Engineer: The target is a bacterial SUF system NifU family Fe-S cluster assembly protein: MYKEEILEHFKNPRNKGVIEKPSVRVSVKNALCGDAITLTLAIRGDKIEDIKFSGIGCALVTASASLLTEHLKGKSVKILNDINDTFVLKLLGGEITPARIGCALLPLKALKQIKK

The starting antibody Fv, numbered sequentially along each chain, is: VH: EVQLQESGPSLVKPSQTLSLTCSVTGDSFEFSFLSWIRKFPGNKLEYMGYIYGASDIYYHPSLKSRISITRDTSKNQYYLQLNSVTTEDTATYYCARDIQDYWGQGTSVTVSS VL: DIVLTQSPATLSVTPGDSVSLSCRASQSVAAYLHWYQQKSHESPRLLIKYAIMRESGIPSRFSGSGSGTDFTLSINSVETEDFGMYFCQQWNFTTGTFGGGTKLEIK

Structure prediction before any mutation:
């Protein structure tokens, strides 16, 4: 069962879209279900000034991306080295089945492809 | 590469306080669960608790009255304090991170007169 | 309190055999079931997280399955380096409980 916060972020995702001239663009696909996400970041100095996501995904992918991008916006780019699956899963909360953990972590997987 | 290393005494007398240090290299603490786990004689593992961030702390209920986990981010260290130890606290103590994907080597602690 | 029951307590096999280790939880733990290997005089090593996700660097002969209350660690074609203790752990950011372990030993 998904928490109300997950459903709210699915219905009203923050930071959905594409940054046209991004500092960084990364994309990943979940081979099991075909979900795909692209992240674009605008980095100024050591700060994530803006971050947006786009793609095709289920409610959990969308909610995860919405929550994660909101937490990263305005933070030092160094945060990208420190975030991990436990951080994301703690943000999402709720009871997630094993089959859905990969969906929940797809935005994180994209972030981990970012070269410093 | 993340590395964890426990340090502290190997022998503690009953009723004293056990104090252990975990030194962490290769990463920051900000978004990590920093845990203590012990292994008793007989291969039984007990999750003792964690500290996450500045103030998110969990202790195993059986230890709650005598355990303290703290950290010092300037030294990249976190600490276990276990008060009023008995021989039942004899164990190998491990520090570990997150879903315990990184473990220290363990330090053997004997509680004996 | 969540109790994890591992079975069997000891599993004696010949290298090359395939085996399954069971972990049963007294109540649902959703995906928050993790598997560890511990060899003599070593620290535990994370094998599988979230019931089914193999940790980086873990050989593909290890796999996890199950959800909720019934979980299985499978080892296809056991190698001599695989003998040792195997523990399941429930951990969900607030509580943690380890199972009693399964000893995998050479026949």
């Amino acid at each position: 069962m998904y928490k109300e916060e997950i459903l709210e972020h699915f219905k009203n995702p923050r930071n959905k879209g594409v940054i046209e001239k991004p500092s960084v663009r990364v994309s990943v696909k979940n081979a099991l279900c075909g979900d795909a996400i692209t992240l674009t970041l605008a980095i100024r100095g050591d700060k994530i000034e803006d971050i947006k996501f786009s793609g095709i995904g289920c409610a959990l992918v969308t909610a995860s991306a919405s929550l994660l991008t909101e937490h990263l916006k305005g933070k030092s780019v160094k945060i990208l080295n420190d975030i991990n699956d436990t951080f994301v899963l703690k943000l999402l909360g709720g009871e997630i089945t094993p089959a859905r953990i990969g969906c929940a972590l797809l935005p994180l997987k994209a972030l981990k492809q970012i070269k410093k | 590469e993340v590395q964890l290393q426990e340090s502290g005494p190997s022998l503690v007398k009953p009723s004293q306080t056990l104090s252990l240090t975990c030194s962490v290299t290769g990463d920051s603490f900000e978004f990590s669960f920093l845990s203590w786990i012990r292994k008793f004689p007989g291969n039984k593992l007990e999750y003792m608790g964690y500290i996450y961030g500045a103030s998110d702390i969990y202790y195993h209920p059986s230890l709650k009255s005598r355990i303290s986990i703290t950290r010092d981010t300037s030294k990249n260290q976190y600490y276990l304090q276990l008060n009023s130890v008995t021989t039942e606290d004899t164990a190998t103590y491990y520090c570990a991170r997150d879903i315990q994907d990184y473990w220290g080597q363990g330090t053997s602690v004997t509680v004996s007169s | 309190d969540i109790v994890l029951t591992q079975s069997p307590a000891t599993l004696s096999v010949t290298p090359g055999d395939s085996v399954s280790l069971s972990c049963r939880a007294s109540q649902s733990v959703a995906a928050y079931l993790h598997w560890y290997q511990q060899k003599s005089h070593e620290s535990p090593r994370l094998l599988i997280k979230y019931a089914i996700m193999r940790e980086s660097g873990i050989p593909s002969r290890f796999s996890g399955s199950g959800s909720g209350t019934d979980f299985t660690l499978s080892i296809n074609s056991v190698e001599t380096e695989d003998f040792g203790m195997y523990f399941c752990q429930q951990w969900n950011f607030t509580t943690g409980t380890f199972g009693g372990g399964t000893k995998l030993e050479i026949k």

Analyst: However plausible they seem, the structures and binding effects here are predicted, not measured.

Engineer: What does heavy-chain D27→T + F31→K + D98→F do? D27 grazes target N81, F31 rests against target I79, D82 and F87, and D98 hydrogen-bonds to target N84 and T86.

Analyst: The mutant is a far poorer predicted binder, so the starting design remains the baseline. T27 has no steady contact, K31 trades target I79 for H71, and F98 makes neither hydrogen bond. Lost nonpolar packing and lost polar contacts may both contribute.

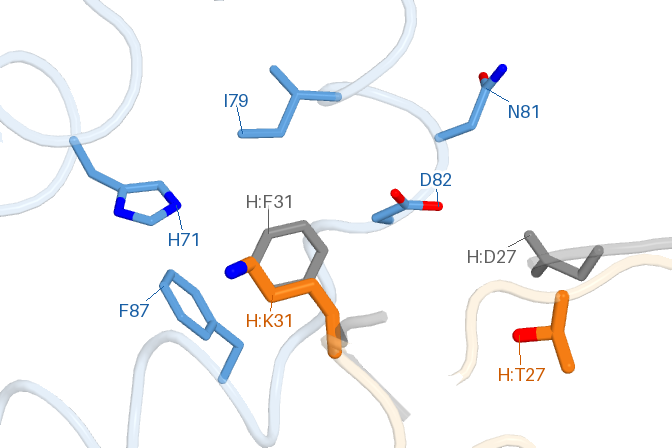
Heavy-chain F31→K + D27→T near target H71, I79, N81, D82 and F87, with old side chains gray, new ones orange and target residues blue. In every panel, a dashed line is a polar contact in that particular model; the text goes by what most predictions agree on, which may be fewer bonds.

Engineer: And light-chain Y32→F + Y50→W? Y32 brushes target G94 and I96, while Y50 hydrogen-bonds to target D85 and lies against L89 and I101.

Analyst: Predicted binding is about the same, and the baseline stays. W50 keeps the tyrosine's contacts, suggesting that either ring suits this patch. Target T86 gains packing from light-chain W91 but loses its bond to heavy-chain D98 and its packing with heavy-chain I99.

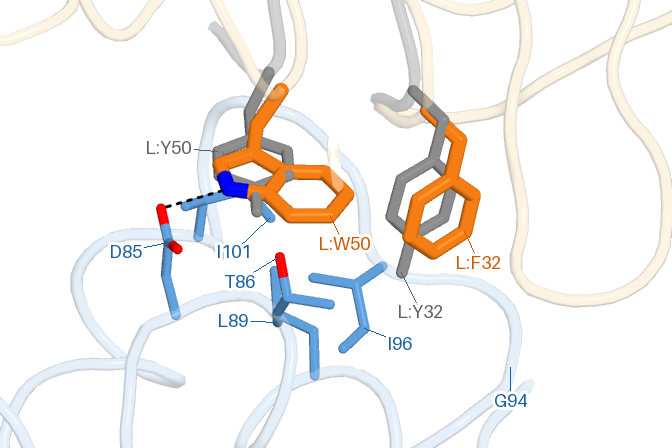
Light-chain Y50→W + Y32→F beside target D85, L89, G94, I96 and I101.

Engineer: Heavy-chain D56 forms a salt bridge with target K90. What about D56→E, together with light-chain Y32→N beside target G94 and I96?

Analyst: That gives a much poorer predicted binder. E56 keeps the bridge, but N32 has no steady contact, and two hydrogen bonds disappear: light-chain A31 to target I96, and light-chain Y50 to target D85. The ring at light-chain 32 may support its neighbors.

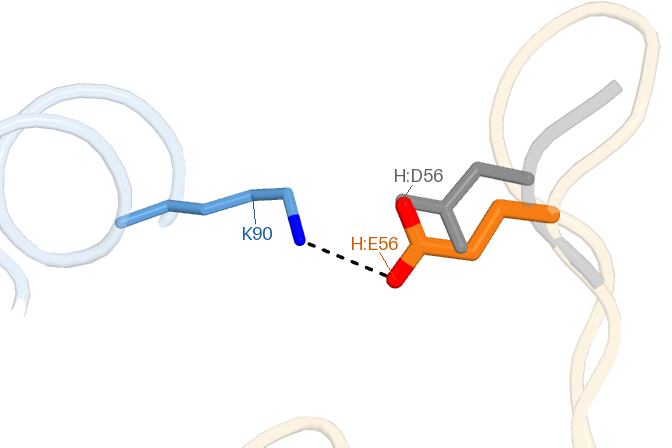
Heavy-chain D56→E beside target K90.

Engineer: How does heavy-chain I99→R with light-chain A31→M + Y32→W fare? I99 touches target T86, and Y32 skims target G94 and I96. A31 shares a backbone hydrogen bond with target I96 and contacts T97, P98 and I101.

Analyst: It is a far poorer predicted binder, with no reliable placement on the target. All three side chains grow, so crowding is possible, but there are no contacts to confirm it.

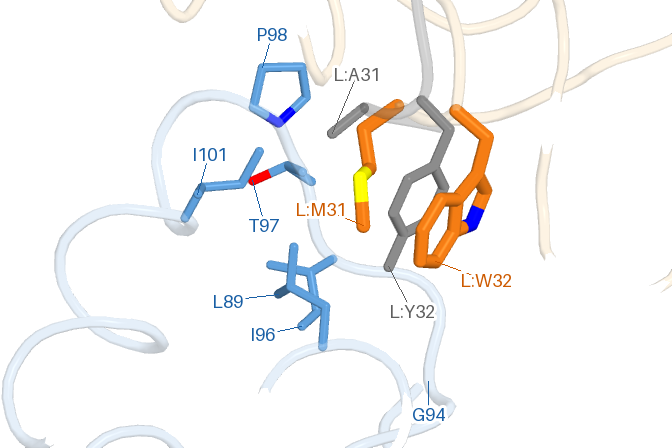
Light-chain A31→M + Y32→W with target G94, I96, T97, P98 and I101.

Engineer: Take heavy-chain F31→S + D98→S with light-chain K49→D + F93→M. In that order, the old residues meet the target's I79 and F87 patch, bond to its N84 and T86, bridge to its D85, and cover its T86 and L89.

Analyst: The result is a much poorer predicted binder whose position is uncertain. Two rings are gone and an acid replaces the partner of target D85, any of which could hurt.

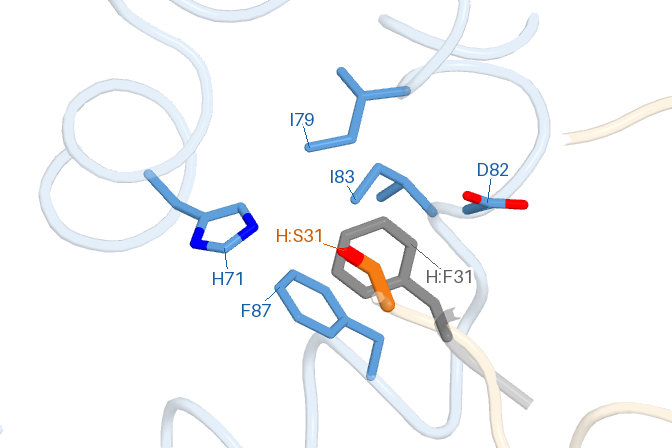
Heavy-chain F31→S with target H71, I79, D82, I83 and F87.

Engineer: Heavy-chain F33 and Y52 both lie against target K90, and F33 also meets target T86. What comes of F33→Y + Y52→E?

Analyst: A far poorer predicted binder. Y33 hydrogen-bonds to K90 and E52 forms a salt bridge with it, so the contacts don't explain the drop. Perhaps those bonds fail to repay the cost of stripping water from the new polar groups.

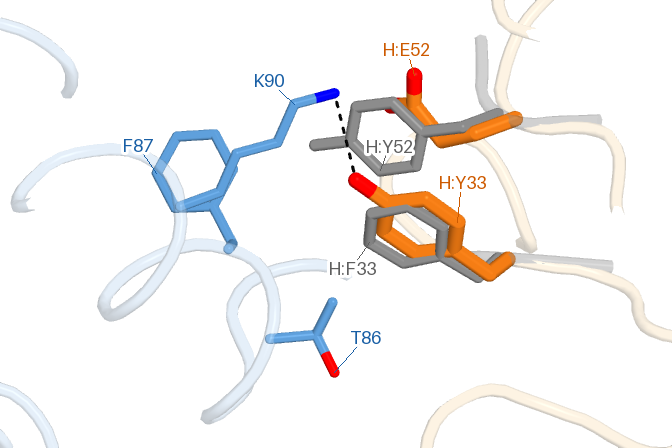
Heavy-chain F33→Y + Y52→E around target T86, F87 and K90.

Engineer: What about heavy-chain S32→K + D56→E with light-chain Y50→R? S32 grazes target N84, D56 pairs with target K90, and Y50 covers target D85, L89 and I101.

Analyst: This mutant is a poorer predicted binder. K32 bonds to the backbone of target D82, E56 keeps its bridge, and R50 bridges to target D85 and bonds to T86. However, heavy-chain D98 loses its bond to T86 and heavy-chain I99 its packing there, which may offset the gains.

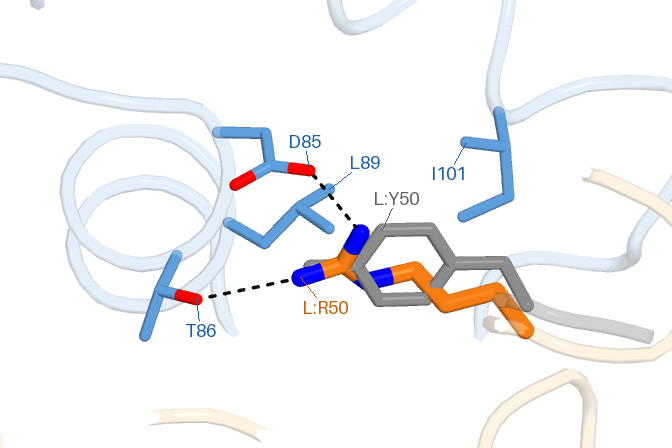
Light-chain Y50→R among target D85, T86, L89 and I101.

Engineer: And heavy-chain F31→L + Y52→Q, replacing one ring on target I79, D82 and F87 and another on target K90?

Analyst: Predicted binding hardly changes, so neither mutation is kept. L31 holds the same patch and adds target I83, while Q52 hydrogen-bonds to K90. Heavy-chain 31 apparently can do without a ring if it retains nonpolar bulk.

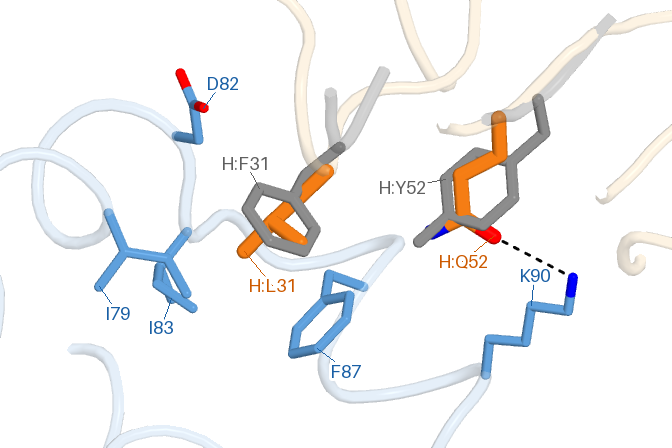
Heavy-chain F31→L + Y52→Q with target I79, D82, I83, F87 and K90.

Engineer: Consider heavy-chain I99→D with light-chain A30→F + K49→R + A51→L. I99 meets target T86, A30 brushes target E95, I96 and P98, K49 bridges to target D85, and A51 touches target P98.

Analyst: Together they make a far poorer predicted binder with no dependable pose. An acid near target D85, or extra bulk near P98, could be responsible.

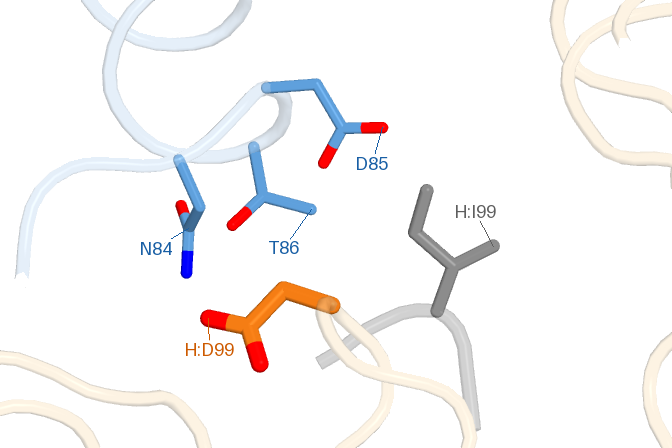
Heavy-chain I99→D laid onto the baseline pose, near target N84, D85 and T86.

Engineer: What happens with heavy-chain Y52→T and light-chain F93→V? The tyrosine leans on target K90, the phenylalanine on target T86 and L89.

Analyst: This is a much poorer predicted binder, and it finds no clear placement. Short, branched side chains may not reach the helix surface that the rings cover.

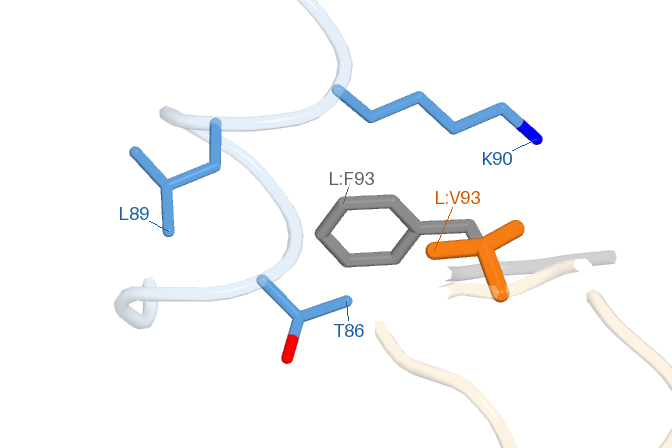
Light-chain F93→V with target T86, L89 and K90.

Engineer: And heavy-chain F31→N with light-chain I52→M + F93→D? F31 sits on target I79, D82 and F87, I52 on target P98, and F93 on target T86 and L89.

Analyst: The mutant is a far poorer predicted binder, with an unresolved pose. Small polar groups probably substitute badly for rings on these partly nonpolar surfaces, though no single mutation can be blamed.

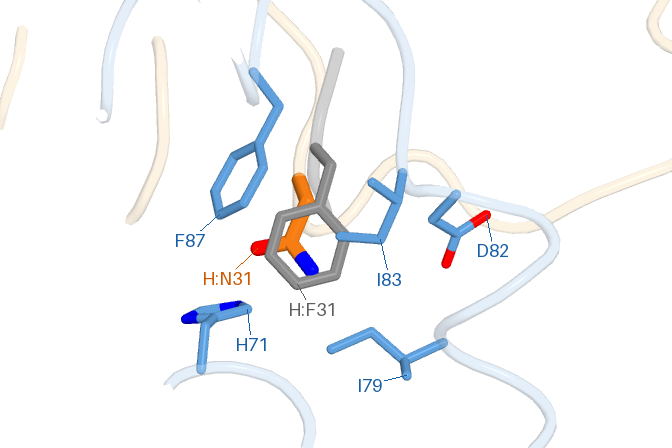
Heavy-chain F31→N with target H71, I79, D82, I83 and F87.

Engineer: How about heavy-chain S32→L with light-chain A31→G? S32 skims target N84, while A31 bonds to the backbone of target I96 and contacts T97, P98 and I101.

Analyst: The pair gives a better predicted binder and becomes the baseline. L32 only brushes target D82 and N84, and G31 keeps the backbone bond while giving up the packing. The contacts don't explain the gain, although glycine might ease the fit against the target's loop.

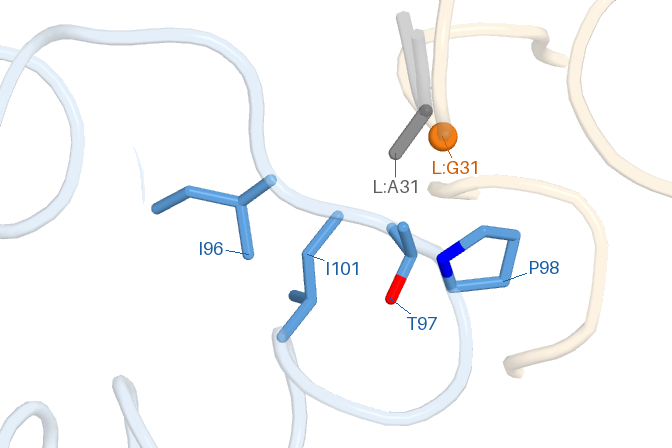
Light-chain A31→G beside target I96, T97, P98 and I101.

Engineer: On that baseline, what does heavy-chain F31→R + D56→Y + D98→L do? It replaces the ring on target I79 and F87, the bridge to target K90, and the bonds to target N84 and T86.

Analyst: It yields a far poorer predicted binder that cannot be placed reliably. The likely trouble is mismatched chemistry, with a charge on a nonpolar patch and two acids removed from polar partners.

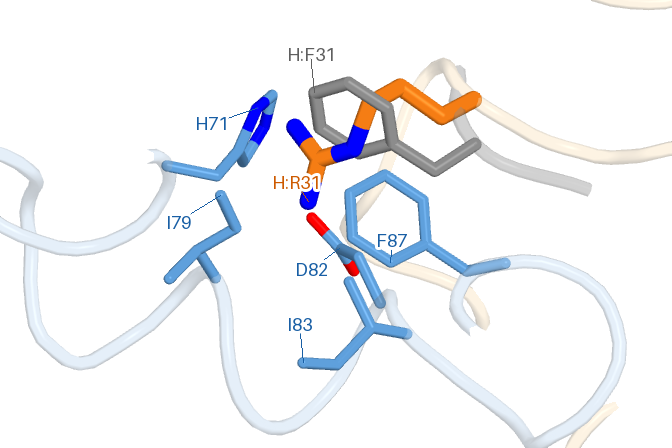
Heavy-chain F31→R laid onto the baseline pose, near target H71, I79, D82, I83 and F87.

Engineer: What of heavy-chain F33→L with light-chain Y32→L + F93→S? F33 contacts target T86 and K90, Y32 grazes target L89, G94 and I96, and F93 now covers target T86, L89 and K90.

Analyst: A much poorer predicted binder results, without a trustworthy pose. Losing three rings at once probably removes too much packing around that helix.

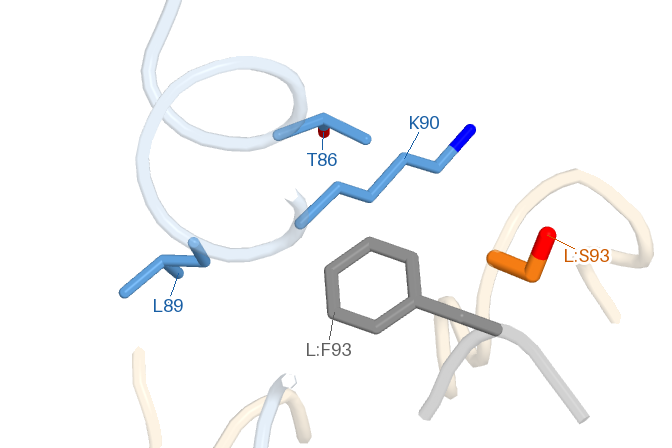
Light-chain F93→S with target T86, L89 and K90.

Engineer: And heavy-chain F31→Y + L32→K + D56→E with light-chain Y32→F? F31 lies on target I79, D82 and F87, and D56 pairs with target K90. L32 lightly touches target D82 and N84, as Y32 does target L89, G94 and I96.

Analyst: This is a better predicted binder, and all four mutations enter the baseline. Y31 keeps its patch, adds target I83 and hydrogen-bonds to target H71, while its backbone bonds to target N84. Light-chain F32 settles against target L89 and G94, and heavy-chain K32 and E56 keep their predecessors' contacts. The two rings plausibly help, but neither is tested alone.

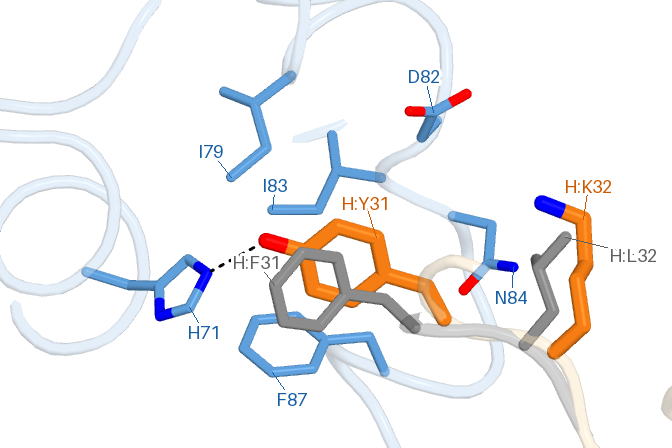
Heavy-chain F31→Y + L32→K among target H71, I79, D82, I83, N84 and F87.

Engineer: What about heavy-chain L34→W + G53→Y + D98→N? L34 and G53 have no steady target contact, while D98 bonds to target N84 and T86.

Analyst: The mutant is a better predicted binder and is carried forward. Y53 reaches target F87, N98 keeps the T86 bond but not the N84 one, and W34 stays off the target. Heavy-chain K32 now forms a salt bridge with target D82, while light-chain F32 loses its packing on target G94. Added cover for F87 and less negative charge near an acidic surface may both help.

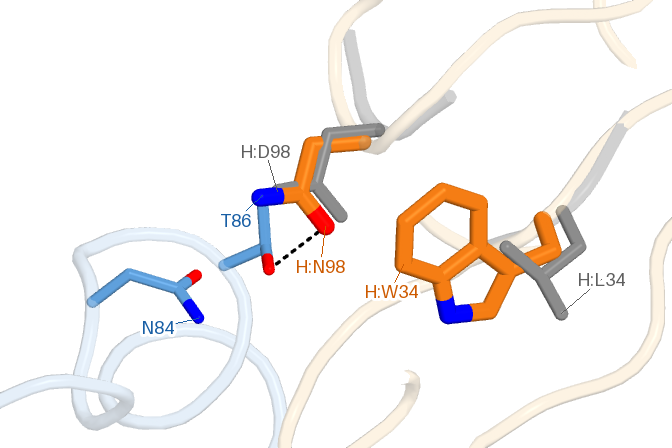
Heavy-chain D98→N + L34→W with target N84 and T86.

Engineer: Which design is best overall?

Analyst: The one carrying heavy-chain F31→Y + S32→K + L34→W + G53→Y + D56→E + D98→N and light-chain A31→G + Y32→F. It is a far better predicted binder than the start, with a confidently modelled interface: VH: EVQLQESGPSLVKPSQTLSLTCSVTGDSFEYKFWSWIRKFPGNKLEYMGYIYYASEIYYHPSLKSRISITRDTSKNQYYLQLNSVTTEDTATYYCARNIQDYWGQGTSVTVSS VL: DIVLTQSPATLSVTPGDSVSLSCRASQSVAGFLHWYQQKSHESPRLLIKYAIMRESGIPSRFSGSGSGTDFTLSINSVETEDFGMYFCQQWNFTTGTFGGGTKLEIK

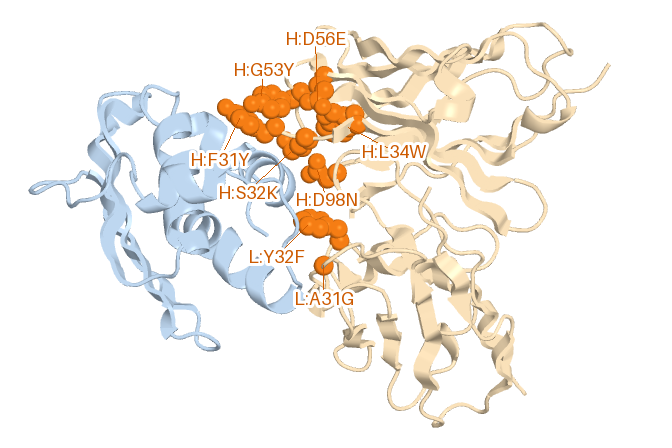
The whole final complex, with the target pale blue, the binder pale orange and side chains that differ from the start as orange spheres.

Engineer: What does this target want from a binder?

Analyst: The predictions favor nonpolar cover for target I79, I83 and F87, with tyrosine at heavy-chain 31 also bonding to target H71 and another at heavy-chain 53 reaching F87. They favor phenylalanines at heavy-chain 33 and light-chain 32 and 93 around target T86, L89 and K90, and an aromatic hydrogen-bond donor at light-chain 50 facing target D85.

Complementary charges surround that packing: heavy-chain K32 for target D82, light-chain K49 for target D85, and an acid at heavy-chain 56 for target K90. Asparagine or aspartate at heavy-chain 98 supplies a hydrogen bond to target T86, and a tiny residue at light-chain 31 suits the backbone bond to target I96.

The predictions disfavor mutants with charged or small polar residues at heavy-chain 31, bulky nonpolar ones at heavy-chain 98, or no ring at light-chain 32 or 93. Because the mutations come in groups, these preferences are inferences, and an extra salt bridge does not guarantee a better predicted binder.